# Charge and packing on a YhcG surface

A tyrosine ring lies among lysines and arginines on our target, a YhcG N-terminal domain-containing protein from Cyanophyceae. What should a 90-residue minibinder offer such a surface? Every structure and outcome here is a model's prediction, untested by experiment.

Target sequence: MSDLFNLKDYETFLTDLKVRIRSAQVRAALAVNRELVLLYWQIGRDILTRQQQQGWGAKVIQTLSKDLKQEFPEMKGFSRSNLLYMRAFAQAFPDEAIVQATLGQITWYHNIALLDKLKSNEERLWYARQTVEHGWSRNVLVYQVESDLYRRMGGAITNFDRALPPPQSDLANQLLKDPYHLDFLDG

Starting binder: SLSPVEKAFLRKLQKQFPKFFTEELLEAAKNPEAFAKALQNLAKDPEFQKATEEDKIFDVVREFRRKLPAEKDDEVEGFIEFVERILFGD

Predicted structure:
């Protein structure tokens, strides 16, 4: 009556439960990440289109940043610099499906690094897929770009069907703790 | 005092916009309060605002960061953000 469980069975149960909880958290964080990255792409697409096709001036980004911060004061993502990254992102990746499927699996900060460190979309997408496959942090991604891993691997294609980064990986941890996610959900 | 990478960043801006990122401004950057004030005055300058239309500062920042190794990029990130925040009100 004072001992209600076997310690080994309890340890197995607890281990399995921890894995299940972690995987659920990562799936939820990834779903939020996809929506955030897609929203930022759509904002960037709208800015790009209006500046190029409808004659909006260069000052629109500064004005938009001010107005969005007033309307959504809890969201950190509406700085002028970040809106410019959204536009650059949409310019680099005109295909929404690629954004939703590939780039939405890594954080916004990873995507900024791809835009900053690389000029070729072929390399950007290759490194994005490697990041998900190996669960790289943003800093590891940058180190791999610096080492020119793409050239050393000859652009070898990896399995792109991975639905979830490794749950205990640095990428998974960064998805769970991404300040853009927290502000987006709370705002 | 400025780190080598922070100084290199200001020199990159000076090369692209020599009228605005003067030697006097770069000297002011050794003191955070003087630097912030000099940047605030620059941000209000209508000639600066016009010369940096179409987000030309953003393009210079991206080109500068593209060439940096990861450790230098991390080192200068906060400094770049500080400069952009003061110049553009963020």
């Amino acid at each position: 009556m004072s001992d209600l469980f076997n310690l080994k069975d309890y340890e197995t149960f607890l281990t399995d439960l921890k894995v299940r909880i972690r995987s659920a958290q990562v799936r939820a964080a990834l779903a939020v990440n996809r929506e955030l990255v897609l929203l930022y792409w759509q904002i960037g697409r709208d800015i790009l289109t209006r500046q190029q096709q409808q004659g909006w001036g260069a000052k629109v980004i500064q004005t938009l940043s001010k107005d969005l911060k007033q309307e959504f004061p809890e969201m950190k993502g509406f700085s002028r610099s970040n809106l410019l990254y959204m536009r650059a992102f949409a310019q680099a990746f005109p295909d929404e499906a690629i954004v939703q499927a590939t780039l939405g699996q890594i954080t916004w900060y990873h995507n900024i690094a791809l835009l900053d460190k690389l000029k070729s979309n072929e390399e950007r997408l290759w490194y994005a897929r490697q990041t998900v496959e190996h669960g790289w942090s943003r800093n590891v991604l940058v180190y791999q770009v610096e080492s020119d891993l793409y050239r050393r691997m000859g652009g070898a294609i990896t399995n792109f069907d991975r639905a979830l980064p490794p749950p205990q990986s640095d990428l998974a941890n960064q998805l769970l703790k991404d300040p853009y996610h927290l502000d987006f959900l709370d705002g | 005092s400025l780190s080598p990478v922070e100084k290199a960043f200001l020199r990159k801006l000076q090369k692209q916009f020599p009228k605005f990122f003067t030697e006097e401004l770069l000297e002011a950057a050794k003191n955070p309060e003087a630097f912030a004030k000099a940047l605030q005055n620059l941000a209000k300058d209508p000639e600066f605002q016009k010369a940096t239309e179409e987000d030309k500062i953003f393009d210079v920042v991206r080109e500068f960061r593209r060439k940096l190794p990861a450790e230098k990029d991390d080192e200068v990130e906060g400094f770049i953000e500080f400069v952009e925040r003061i110049l553009f009100g963020d």

Each variant mutates the parent sequence, meaning the best binder so far.

## The central patch and its charged neighbours

Would the p.Arg62Tyr/p.Asp73Tyr variant bind more weakly than the parent sequence, or more strongly?

Result: Far more weakly, the prediction says. Binder Arg62 lies against target Tyr85, pairs with Asp116 and hydrogen-bonds to the Leu115 backbone, while binder Asp73 pairs with target Lys117 and Arg138. With tyrosines, no reliable binding mode emerges. Lost charge is a likely cause, but we cannot separate the mutations.

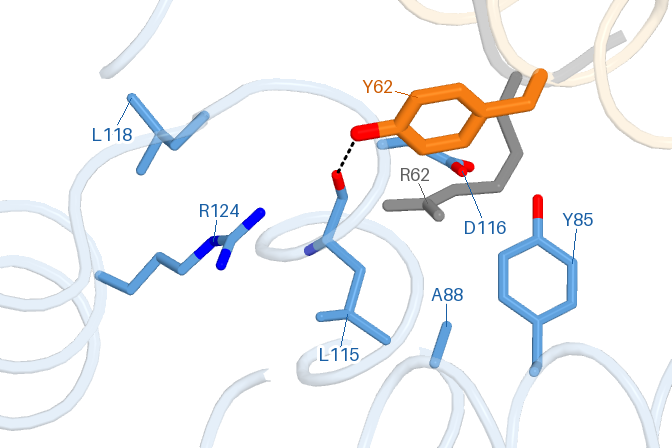
Binder p.Arg62Tyr, old side chain gray and new orange, with target residues including Tyr85, Leu115 and Asp116 in blue. Here and below, any dashes link polar atoms that lie close in one sampled model; the discussion ignores those that don't recur across predictions.

Quick check on p.Glu53Ile/p.Arg65Asp: gain, loss, or wash?

Result: A large predicted loss. Binder Glu53 only grazes target Ala58 and Lys59, and binder Arg65 hydrogen-bonds through its backbone to target Lys117. The variant cannot be placed convincingly. Aspartate might be repelled by target Asp116 or unsettle its own helix, though the isoleucine could also contribute.

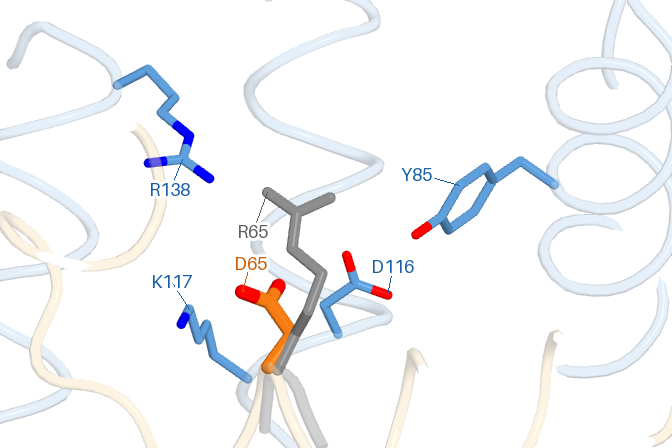
Binder p.Arg65Asp, overlaid on the parent's pose, with target Tyr85, Asp116, Lys117 and Arg138.

Is binding better after p.Phe58Arg, or not?

Result: No, it is predicted to be far worse. Binder Phe58 rests on target Leu84 and Tyr85, and with arginine the binder's position becomes uncertain. A charged group presumably suits this hydrophobic patch poorly.

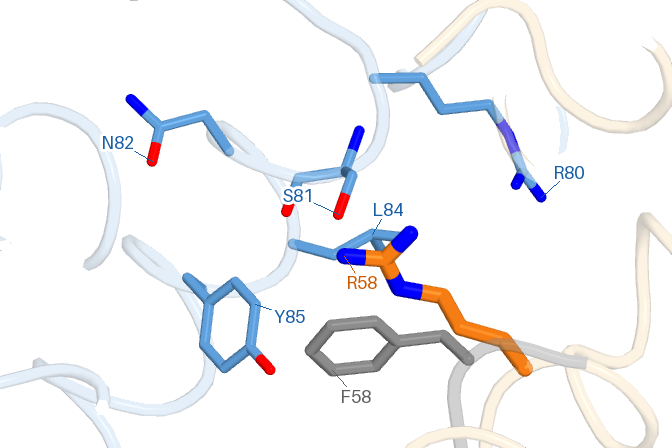
Binder p.Phe58Arg, overlaid on the parent's pose, with target residues including Arg80, Leu84 and Tyr85.

## The flanks at target Arg80 and Arg138

Would p.Glu53Ile/p.Glu84Ile/p.Phe88Tyr weaken binding, or strengthen it?

Result: Weaken it greatly, by prediction. Binder Glu53 is peripheral, Glu84 brushes target Ser81, and binder Phe88 leans on target Arg80. No dependable complex appears for the variant. Removing acids near a basic surface may hurt, as may the added hydroxyl, but no mutation is isolated.

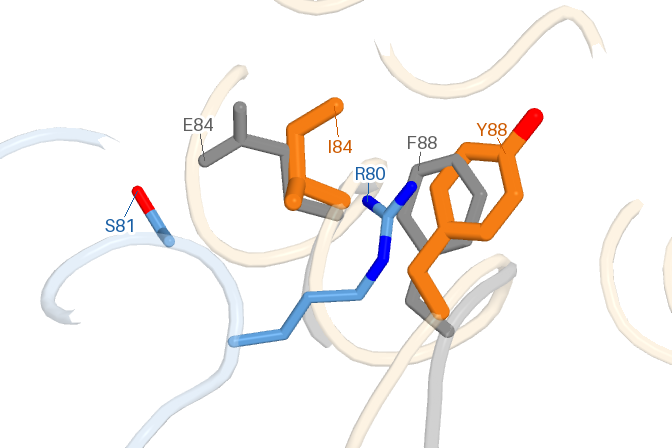
Binder p.Glu84Ile/p.Phe88Tyr, overlaid on the parent's pose, with target Arg80 and Ser81.

Now p.Asp73Glu: gain, loss, or wash?

Result: A predicted gain, and Glu73 joins the parent sequence. Both acids form salt bridges with target Lys117 and Arg138, so the contacts alone do not explain it. Glutamate's extra methylene may ease the reach, and it generally suits helices better than aspartate.

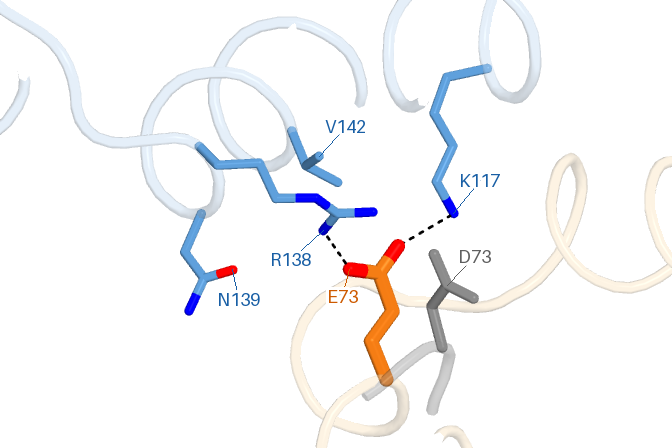
Binder p.Asp73Glu with target Lys117, Arg138, Asn139 and Val142.

## The helix facing target Tyr85

Does p.Phe58Leu improve binding, or not?

Result: No, computed binding is far worse. Phenylalanine covers target Leu84 and Tyr85, whereas leucine leaves the binder without a credible placement. Hydrophobicity alone seems insufficient; the ring's size and flat face probably matter.

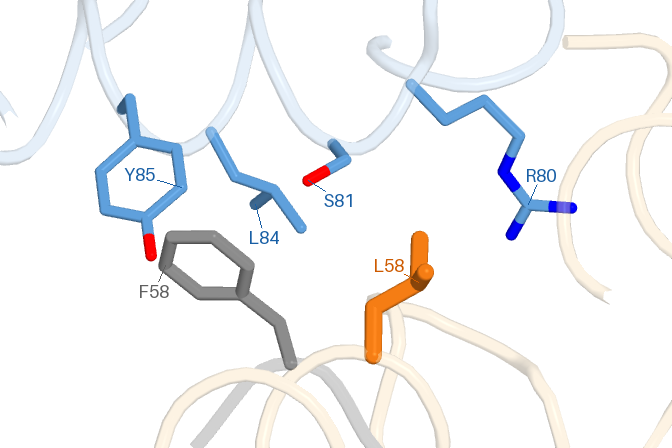
Binder p.Phe58Leu with target Arg80, Ser81, Leu84 and Tyr85.

Would the p.Val61Leu variant bind more weakly, or more strongly?

Result: More weakly, as modelled, so valine stays. Neither side chain keeps a lasting contact with the target in this background, leaving the loss unexplained.

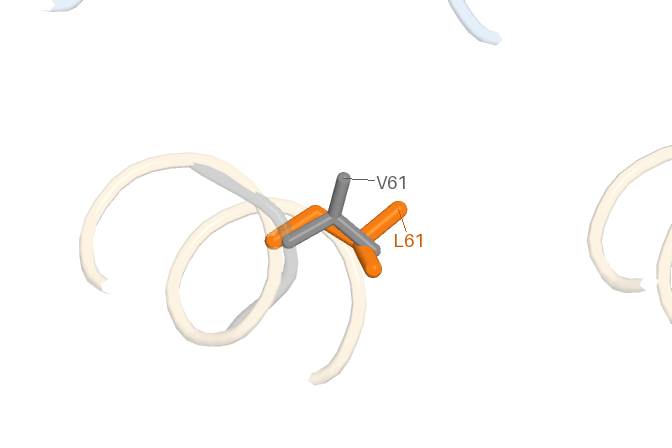
Binder p.Val61Leu, with no target residue near enough to draw.

What about p.Phe58Leu/p.Glu84Leu: gain, loss, or wash?

Result: A large computed loss. The binder gives up its ring against target Leu84 and Tyr85 and the acid beside Ser81, and no clear binding mode remains. Since p.Phe58Leu alone also fares very poorly, it could account for this; leucine at binder position 84 offers no rescue.

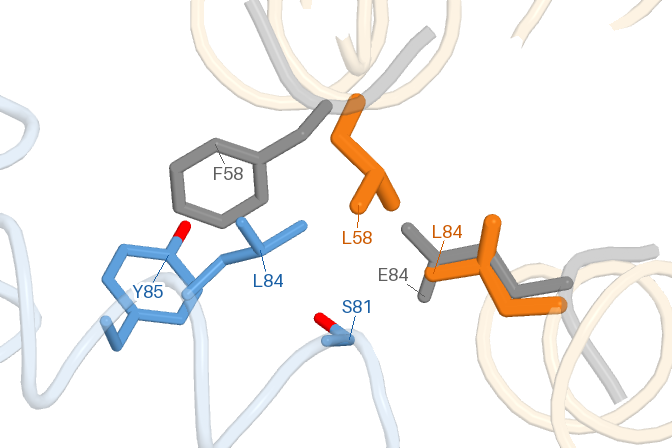
Binder p.Phe58Leu/p.Glu84Leu with target Ser81, Leu84 and Tyr85.

## The rim of the interface

Is binding better after p.Ile57Trp/p.Glu71Asp, or not?

Result: Better, the model says, and both mutations carry forward. Binder Ile57 has no stable partner, while the larger Trp57 just reaches target Arg80. Neither acid at binder position 71 engages the target. Elsewhere, binder Ala70 and Asp74 pick up contacts with target Asn139, and binder Arg66 leaves target Lys119. A subtle reseating may explain the gain, which we cannot assign to either mutation.

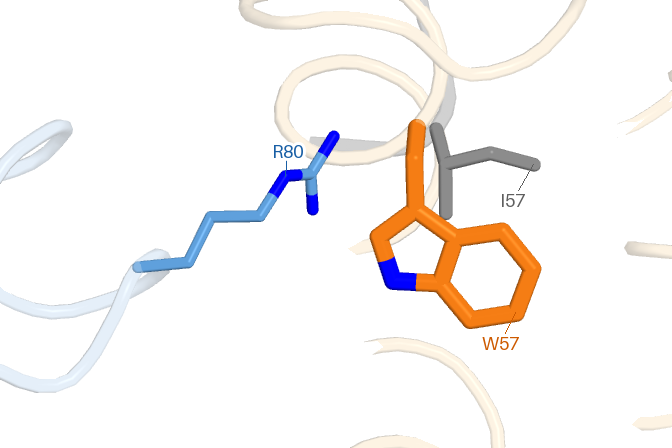
Binder p.Ile57Trp with target Arg80.

Would p.Glu81Asp make binding weaker, or stronger?

Result: Probably neither; the predictions are roughly equal, and Glu81 stays. Neither acid holds a target contact here, and the charge is preserved, which may explain the tolerance.

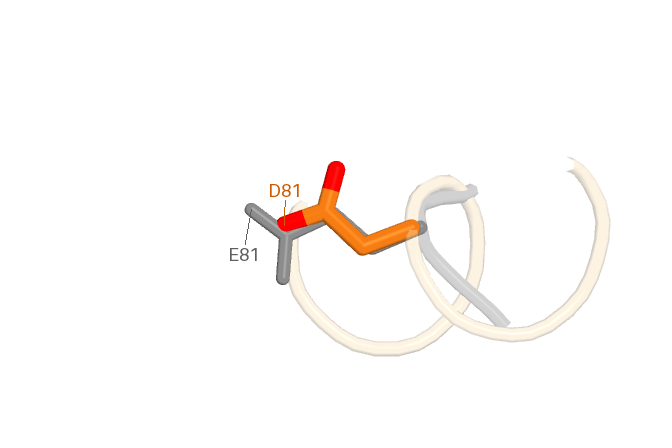
Binder p.Glu81Asp, with no target residue within drawing range.

Consider p.Glu53Leu/p.Glu73Gly/p.Asp90Pro: gain, loss, or wash?

Result: A large predicted loss. In the parent sequence, Glu53 touches target Ala58, binder Glu73 pairs with target Lys117 and Arg138, and binder Asp90 hydrogen-bonds to the target backbone at Arg80 and Ser81. The variant has no trustworthy placement. Glycine removes the charge for those salt bridges and may loosen the helix, but all three mutations remove acids, so any could contribute.

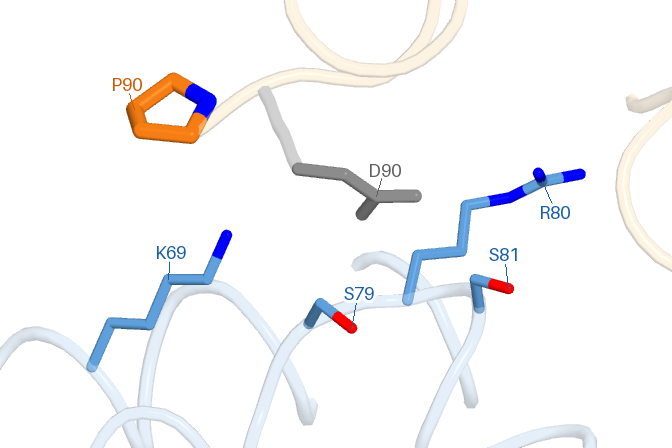
Binder p.Asp90Pro, overlaid on the parent's pose, with target Lys69, Ser79, Arg80 and Ser81.

## Across target Tyr85 and Arg138

Does binding improve with p.Val61Leu/p.Glu77Asp/p.Ile80Phe, or not?

Result: Yes, predicted binding improves, and all three enter the parent sequence. None of the old side chains has a consistent target partner. Now binder Leu61 meets target Tyr85 and binder Asp77 pairs with target Arg138, while binder Phe80 remains unengaged. Binder Phe58 also reaches target Ser81, and binder Arg65 pairs with target Asp116, although some rim contacts disappear. Recall that p.Val61Leu alone is unfavorable in an earlier background: its value apparently depends on its neighbours.

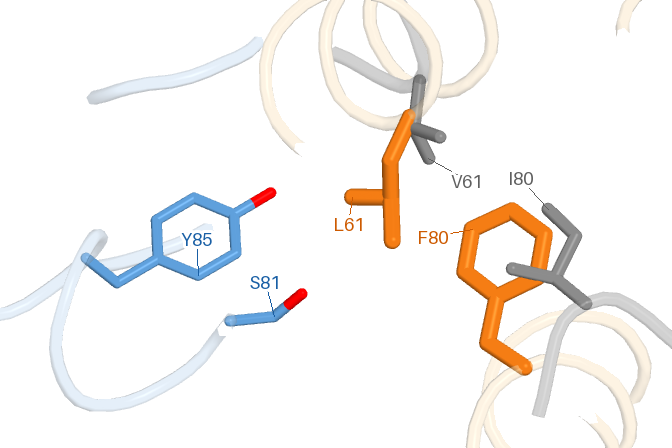
Binder p.Val61Leu/p.Ile80Phe with target Ser81 and Tyr85.

Would the p.Phe58Ser/p.Glu73Gln variant bind more weakly, or more strongly?

Result: Far more weakly, by computation. Binder Phe58 spans target Ser81, Leu84 and Tyr85; binder Glu73 pairs with target Lys117 and Arg138 and lies against Val142. The variant's binding mode is unresolved. Serine lacks the ring and glutamine lacks the charge, so either could be responsible.

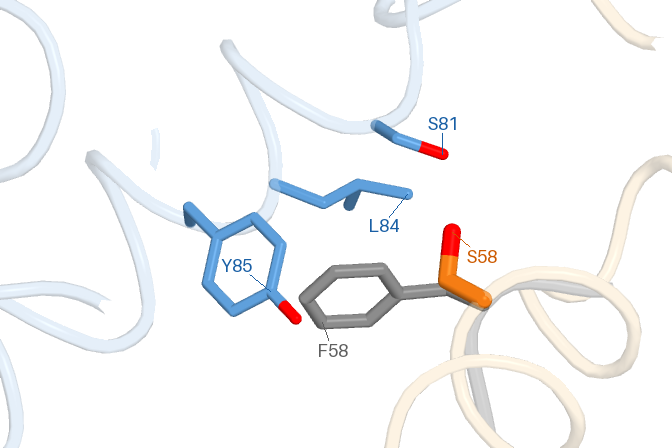
Binder p.Phe58Ser, overlaid on the parent's pose, with target Ser81, Leu84 and Tyr85.

Quick check on p.Asp74Leu: gain, loss, or wash?

Result: A predicted loss. Binder Asp74 forms a salt bridge with target Arg138, whereas leucine merely skims Asn139. Binder Asp77 also loses its bridge to that arginine, and binder Leu61 slips off target Tyr85. The acid may therefore help position the wider interface.

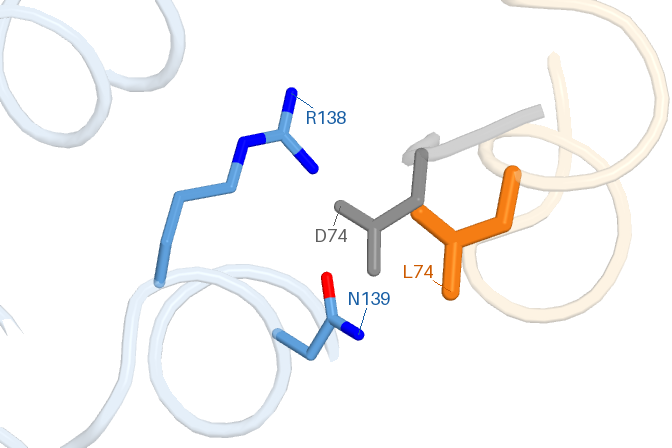
Binder p.Asp74Leu with target Arg138 and Asn139.

Is binding better after p.Leu61Val, or not?

Result: No, it is modelled as worse, so leucine stays. The shorter valine no longer reaches target Tyr85, and binder Phe58 loses touch with target Ser81. This reversion isolates Leu61 as helpful in the present background, plausibly because here it can reach the tyrosine.

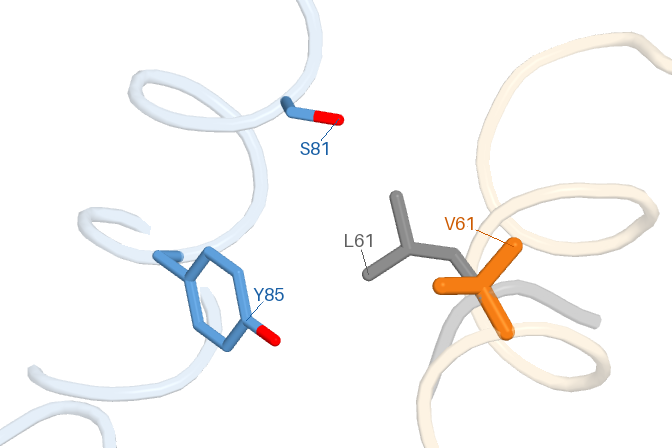
Binder p.Leu61Val with target Ser81 and Tyr85.

## The whole interface

The best design carries p.Ile57Trp/p.Val61Leu/p.Glu71Asp/p.Asp73Glu/p.Glu77Asp/p.Ile80Phe. It is predicted to bind far better than the starting binder, with a confidently modelled interface.

Final binder: SLSPVEKAFLRKLQKQFPKFFTEELLEAAKNPEAFAKALQNLAKDPEFQKATEEDKWFDVLREFRRKLPADKEDEVDGFFEFVERILFGD

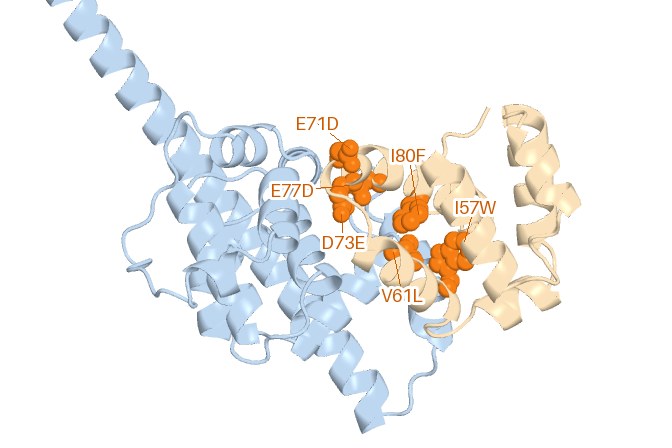
The final complex, target pale blue and binder pale orange, with side chains that differ from the start as orange spheres.

So what does this target want? The predictions favor phenylalanine at binder position 58 against target Leu84 and Tyr85, supported by leucine at binder position 61 when the surrounding sequence lets it make contact. They also favor acids around target Arg138: binder Glu73, which also pairs with target Lys117, and binder Asp74. Binder Asp77 joins that cluster, and binder Arg62 and Arg65 pair with target Asp116, although none of these three is tested alone.

The predictions argue against replacing binder Phe58, even with leucine, and against trading the charged partners for neutral side chains. Every variant that swaps a binder acid for a hydrophobic residue fares worse, though usually alongside other mutations.